Q: The target is a bacterial HicB-like antitoxin: MTKSYTYRTIIEPDGKFFHGYVPALSGCHTFGKTIAETKRHLKDAIEVYIESLIQEKKIIPSDASFESFETVSFPYPHKVYA

The starting antibody Fv, with heavy (HC) and light (LC) chains each numbered sequentially, is: VH: EVQLQQSGGELAKPGASVKMSCKSSGYTSTAYYMHWAKQAAGAGLEWIGYILVSAGLAAYNAAFKGKATLAADKSSSTAYMAAAALTSEDSAVYYCARETQHGLEYWGQGTTLTVSS VL: DVLMTQAPLTLPVSLGDQASISCRSSQAVVQGNGANLFEWYLQKPGQSPALLIYKISNRLSGVPDRFSGSGSGTDFTLKISRVEAEDLGVYYCFQQKGTRATFGGGTKLEIK

Folding the sequences together gives this model.
Amino acid sequence: MTKSYTYRTIIEPDGKFFHGYVPALSGCHTFGKTIAETKRHLKDAIEVYIESLIQEKKIIPSDASFESFETVSFPYPHKVYA
Amino acid sequence: EVQLQQSGGELAKPGASVKMSCKSSGYTSTAYYMHWAKQAAGAGLEWIGYILVSAGLAAYNAAFKGKATLAADKSSSTAYMAAAALTSEDSAVYYCARETQHGLEYWGQGTTLTVSS
Amino acid sequence: DVLMTQAPLTLPVSLGDQASISCRSSQAVVQGNGANLFEWYLQKPGQSPALLIYKISNRLSGVPDRFSGSGSGTDFTLKISRVEAEDLGVYYCFQQKGTRATFGGGTKLEIK
Repeated sequence: MTKSYTYRTIIEPDGKFFHGYVPALSGCHTFGKTIAETKRHLKDAIEVYIESLIQEKKIIPSDASFESFETVSFPYPHKVYA
Repeated sequence: EVQLQQSGGELAKPGASVKMSCKSSGYTSTAYYMHWAKQAAGAGLEWIGYILVSAGLAAYNAAFKGKATLAADKSSSTAYMAAAALTSEDSAVYYCARETQHGLEYWGQGTTLTVSS
Repeated sequence: DVLMTQAPLTLPVSLGDQASISCRSSQAVVQGNGANLFEWYLQKPGQSPALLIYKISNRLSGVPDRFSGSGSGTDFTLKISRVEAEDLGVYYCFQQKGTRATFGGGTKLEIK
């Protein structure tokens, strides 16, 4: 029987690279030259991380977080004085 | 168990280049980082950079950009650090360390580089 | 880049004393963020460095429970409740942030 684990991943620019990490798996991170490459490296990093937890007989964290994106619009601002 | 064996000490003249190695033994994935650190005599640890062994992709401390070059041969489980345009300030012990989910859990024994002044 | 400042630089103790070592980072460690990690290392005389504490407060397997790590934000502390001879050496804090990492300057724990 195969168990599936789903995690949010975060990818952010870091100079000429993109840095990727997994909020639910502290210490699980990678980098790449593109977002697509970083996503591939993240999948590999997650797999290795979980394999290590299984070998150590430790609890595998779940990711119960919900994430959404909201778009709001404002008129182009006039000069604002502090 | 993972063990890291570093190449032997080096004696170099100013202006020369050096390449040192760090061989990982034990059955392990190549999807980990190999970190490198410098420790000059009487000084603390200075982080050089790391390499994702599976992809051959490296990131560096700005202070070592242009000085150090990291490479890896995943088929032999060996990471390399090269340094060019050597000066006496490059004389130090250089460590490799393999990152796990806990941090830099495995360390090599160090390679001593001596650059004549 | 992140700057890590340790204090004291040298900590003389008697065996059995409590020891406390501080590390201040120029950039906060964001708790619950897998991209910003904080660890403690010990380098015993004549040896390679060794990992002691990861994720601020977790002891690596085999590290005695007399070691404890704590802190948040920019301020972190390593405590040793009863110093033993095997604890002597230089302690380093270490932070990974993004694709970069930094060691602290070190704190030498020695017998007074």

A: All structures and outcomes here are computed predictions, untested by experiment.

Q: Quick check on HC Q101I: predicted gain, loss, or wash?

A: Gain, so it becomes the current lead. In CDR-H3, HC Q101 lay against target Y49 and hydrogen-bonded to S52 and E56. Isoleucine rests on Y49 and S52, while HC H102 takes over bonding to E56. This helical patch seems to suit a hydrophobic side chain with a polar neighbour.

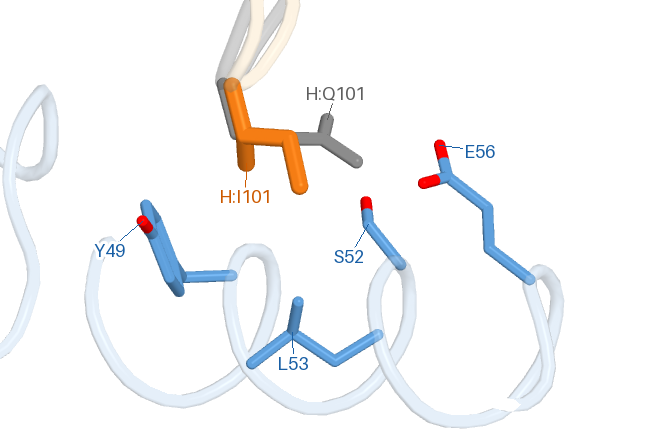
HC Q101I beside target Y49, S52, L53 and E56, with the old side chain gray, the new one orange and the target blue. These views use one predicted model apiece and draw its polar contacts as dashes; only those that persist from model to model count as bonds in the text.

Q: Would HC Y27F/L57V make the binder better?

A: Probably not; it looks far worse, with no reliable placement on the target. HC Y27 had no stable contact, but HC L57 in CDR-H2 covered target F17, F31, G32 and K33. Shorter valine may not reach across them, though either mutation could be responsible.

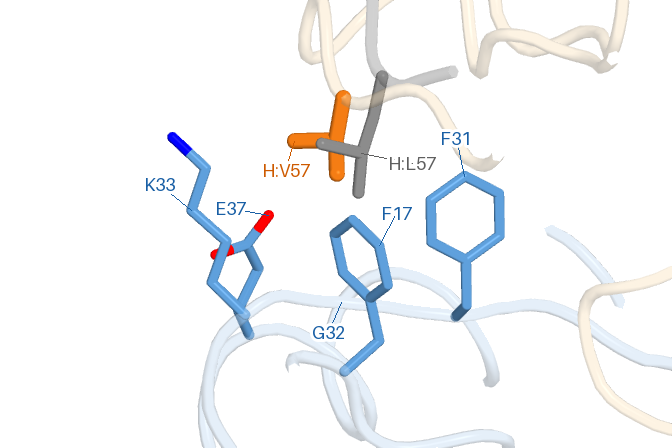
HC L57V beside target F17, F31, G32 and K33.

Q: Does LC L37Y/T99S weaken predicted binding?

A: Yes, greatly, and the complex becomes uncertain. LC L37 sat against target G27, where tyrosine may not fit. LC T99 in CDR-L3 hydrogen-bonded to target D14 and touched H19 and F31; serine keeps the hydroxyl but lacks the methyl. Their effects cannot be separated.

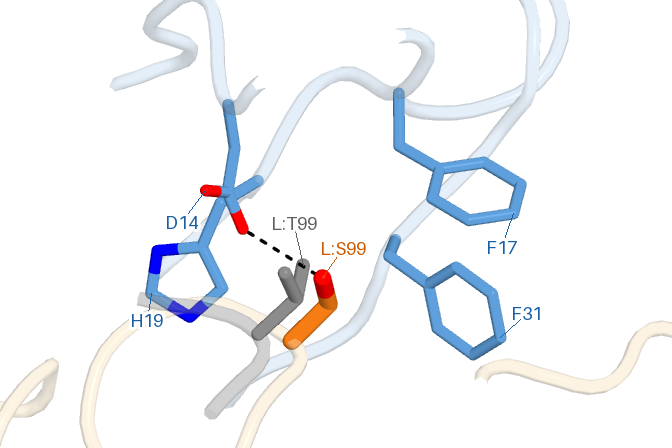
LC T99S beside target D14, H19 and F31.

Q: Any binding benefit from HC L52Y/LC K55A?

A: None; it is a predicted liability. Tyrosine keeps leucine's contact with target H41 and adds a hydrogen bond to D44. But alanine gives up the packing and backbone bond that LC K55 made with target S26, and HC Y33 loses backbone bonds to target H29 and T30. Those losses may outweigh the new bond.

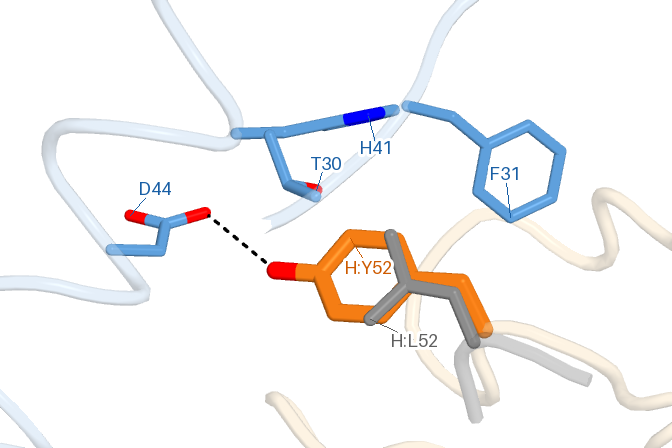
HC L52Y beside target F31, H41 and D44.

Q: Should HC I101G/LC G98S bind worse than the current lead?

A: Yes, far worse by prediction, with no dependable binding geometry. Glycine removes the side chain resting on target Y49 and S52 and may loosen CDR-H3. That is a plausible cause, although LC G98, whose backbone bonded to target H19, changes too.

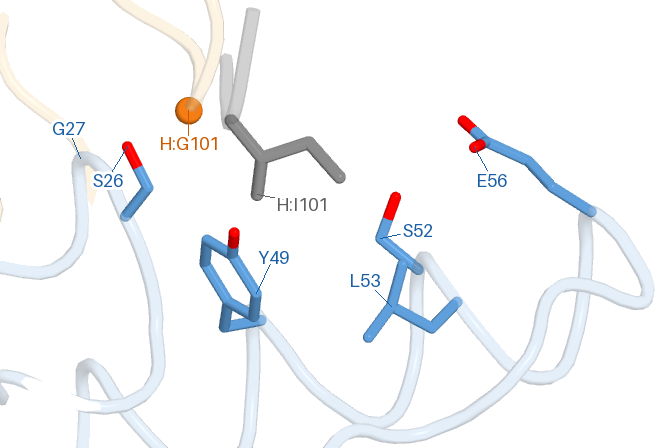
HC I101G beside target Y49, S52, L53 and E56.

Q: Which is predicted to bind more tightly, HC A59W or the current lead?

A: The current lead, by a wide margin. HC A59 in CDR-H2 sat against target F31, and the mutant has no convincing docked position. The rigid indole is probably too large for that spot.

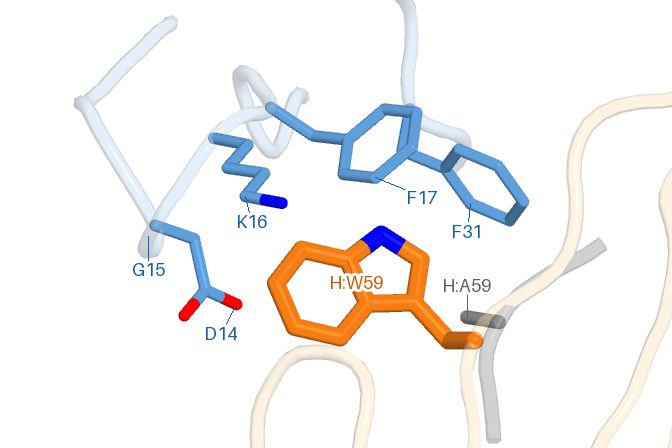
HC A59W beside target K16, F17 and F31.

Q: HC S29D/E99S: predicted gain, loss, or wash?

A: Loss. HC S29 only grazed target V48, and aspartate puts a negative charge near E51. Serine at HC 99 drops glutamate's hydrogen bond to target H29, though LC Q96 picks one up. Repulsion, the lost glutamate, or both could be at fault.

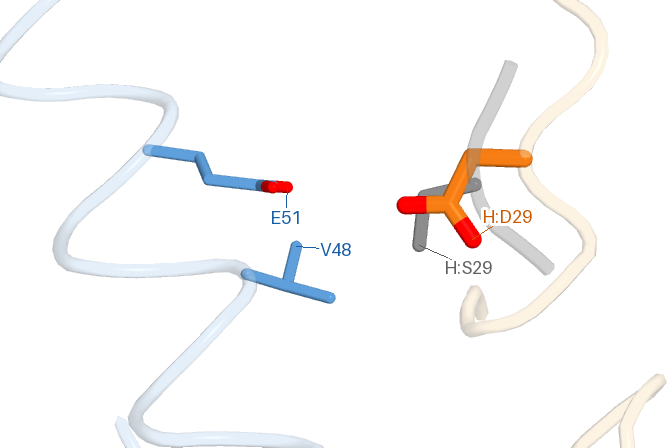
HC S29D beside target V48 and E51.

Q: Would HC A31K/E105A improve the binder?

A: Probably, yes, and it becomes the current lead. HC A31 in CDR-H1 just brushed target D44 and V48. Lysine lies against both and forms salt bridges with D44 and E47, a natural match for this acidic helix. HC 105 has no stable contact either way, but its share of the gain is unknown.

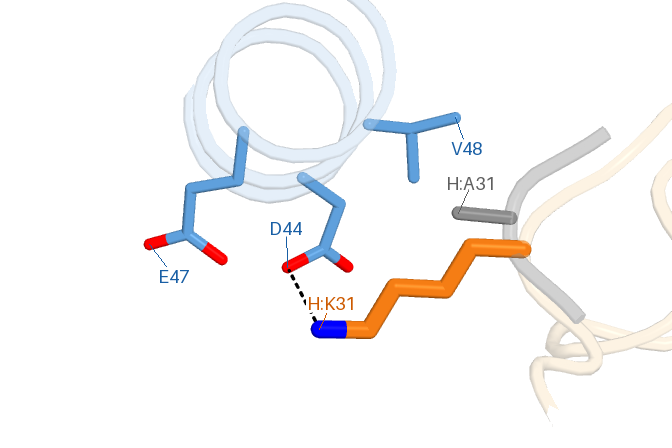
HC A31K beside target D44, E47 and V48.

Q: Does HC L52F make it a weaker binder?

A: Yes, much weaker in the prediction. Phenylalanine meets target H41 as leucine did. HC Y33 gains a backbone bond to target F31, and LC T99 loses touch with F17. These small shifts do not explain the drop.

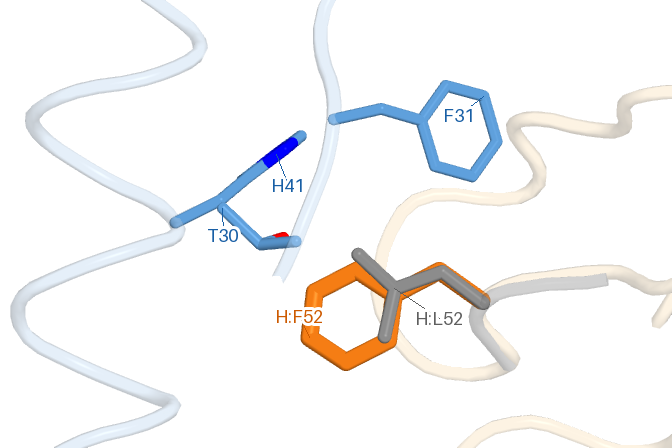
HC L52F beside target T30, F31 and H41.

Q: Any predicted benefit from HC K31V/LC G34S?

A: No benefit, no harm, so the current lead stays. Valine still contacts target D44 and V48 but forms no salt bridges. LC 34, previously only skimming target Y21 and G27, gains a backbone hydrogen bond with G27. Either that compensates, or packing matters more than charge at HC 31.

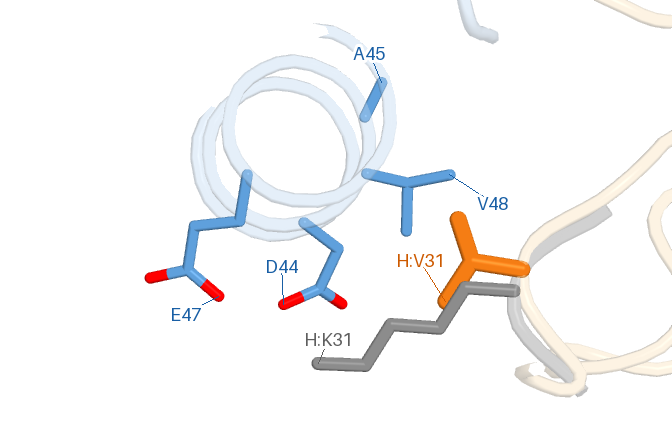
HC K31V beside target D44, E47 and V48.

Q: Should HC Y27H/Y50I bind worse than the current lead?

A: No, it is expected to bind about the same and is not kept. HC 27 loses only a glancing contact with target V48. Isoleucine at HC 50 leans on target F31 as tyrosine did, suggesting that this contact needs no aromatic ring.

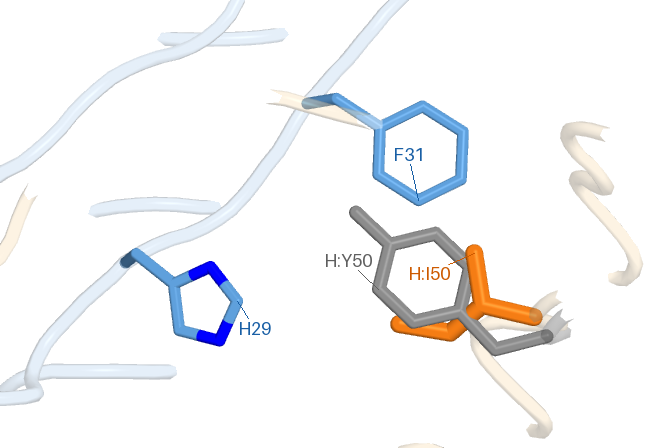
HC Y50I beside target H29 and F31.

Q: Compare HC L52Y/LC G34A with the current lead: which binds more tightly?

A: Neither; they are modelled as equivalent, and the current lead stays. Tyrosine again touches target H41 and bonds to D44, while alanine firms up the contact with Y21. Tolerance of tyrosine here casts suspicion on LC K55A in the earlier pair, and argues against size alone explaining HC L52F.

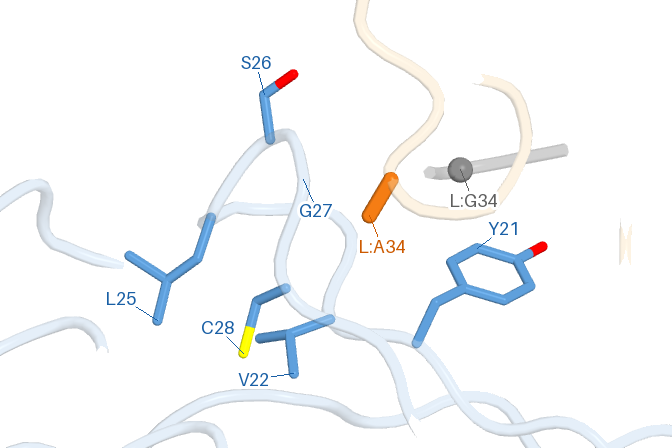
LC G34A beside target Y21, S26 and G27.

Q: HC L52I/LC G98Y: predicted gain, loss, or wash?

A: Wash, so neither is kept. HC 52 shifts from target H41 to F31. Tyrosine at LC 98 trades the backbone bond to target H19 for a bond to E12 and packing against D14 and H19. Its neighbour LC T99 loses packing with D14 and F17, so the changes may cancel.

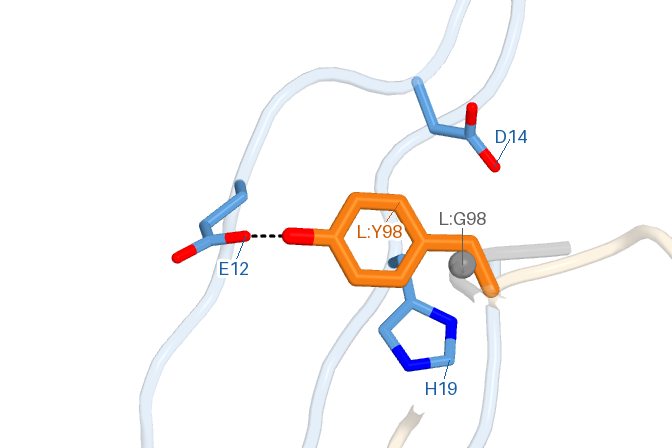
LC G98Y beside target E12, D14 and H19.

Q: Would HC Y33L/LC N58D make the binder better?

A: Probably, yes, and by a lot; it becomes the current lead. HC Y33 in CDR-H1 hydrogen-bonded to target T30 and the H29 backbone, whereas leucine keeps only the packing on F31. LC 58 has no stable contact before or after, and LC K55 loses its bonds to target S26 and Y49. Leucine may fit this strand more comfortably, but the contacts do not explain the gain, and neither mutation can be credited alone.

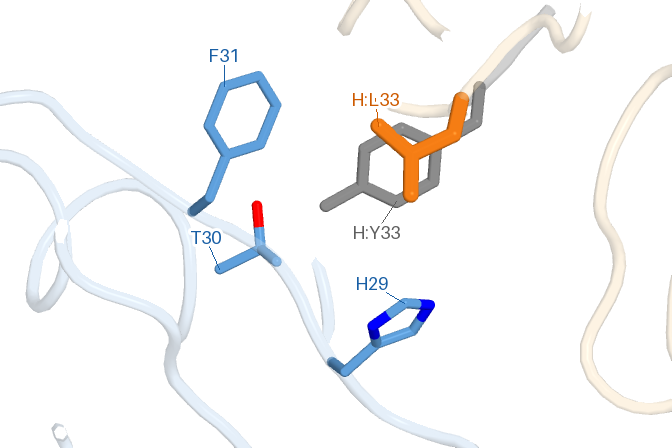
HC Y33L beside target H29, T30 and F31.

Q: Does HC A58W/A59Q weaken binding?

A: No, predicted binding is about unchanged, and the current lead stays. HC 58 still only grazes target F17 and F31, while glutamine at HC 59 contacts both, as alanine did. HC K65 no longer sits near the like-charged target K16. Position 59 apparently has room for a flexible chain, unlike tryptophan.

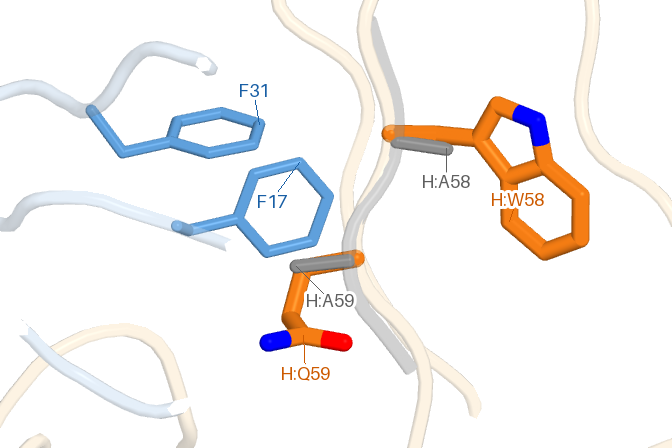
HC A58W/A59Q beside target F17 and F31.

Q: Any binding benefit from LC G98N?

A: Neither benefit nor harm is predicted, so it is not kept. Asparagine preserves the backbone bond to target H19 and adds contact with D14, while HC A59 loses touch with target F17. Glycine is evidently not required here.

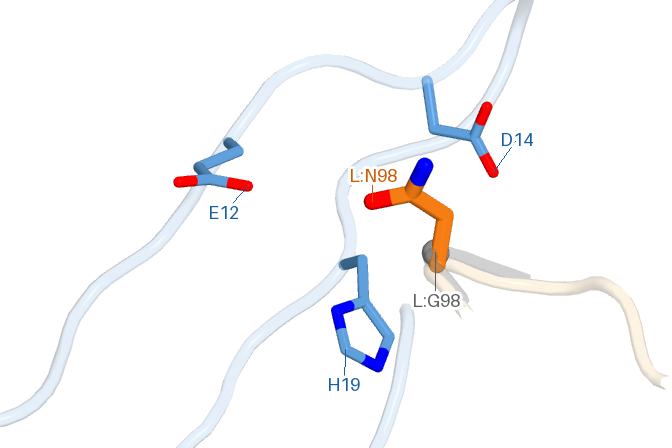
LC G98N beside target E12, D14 and H19.

Q: Which design is best overall?

A: The one carrying HC A31K/Y33L/Q101I/E105A and LC N58D, predicted to bind far better than the start, with a confidently modelled interface: VH: EVQLQQSGGELAKPGASVKMSCKSSGYTSTKYLMHWAKQAAGAGLEWIGYILVSAGLAAYNAAFKGKATLAADKSSSTAYMAAAALTSEDSAVYYCARETIHGLAYWGQGTTLTVSS VL: DVLMTQAPLTLPVSLGDQASISCRSSQAVVQGNGANLFEWYLQKPGQSPALLIYKISDRLSGVPDRFSGSGSGTDFTLKISRVEAEDLGVYYCFQQKGTRATFGGGTKLEIK

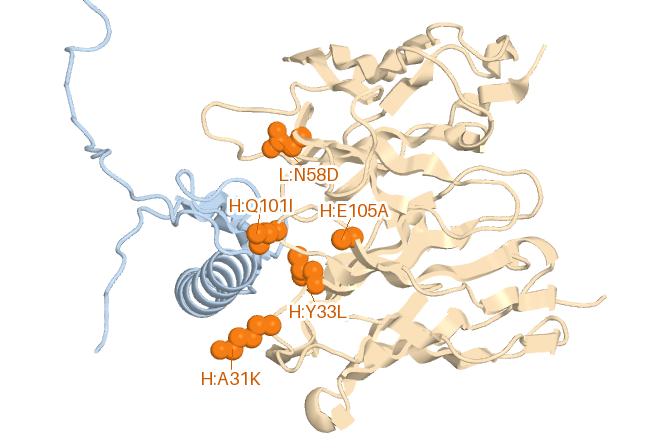
The final complex, with the target pale blue, the binder pale orange and side chains that differ from the start as orange spheres.

Q: What does this target want from a binder?

A: The predictions favor mostly nonpolar cover for target F31 and F17, supplied by HC L33, Y50, L57 and A59. On the helices, they favor hydrophobic HC I101 against target Y49, S52 and L53, with HC H102 bonding to E56. Lysine at HC 31 suits target D44, E47 and V48, though valine also serves alongside LC G34S.

They also support keeping HC E99 at target H29, LC T99 at D14, LC L37 at G27 and LC K55 at S26, although these, like HC L57, were changed only in pairs. HC 50 and LC 34 and 98 look more tolerant.

The clearest things to avoid are tryptophan at HC 59 and phenylalanine at HC 52. Glycine at HC 101 and an acid near target E51 are also suspect. Extra hydrogen bonds alone do not reliably improve predicted binding.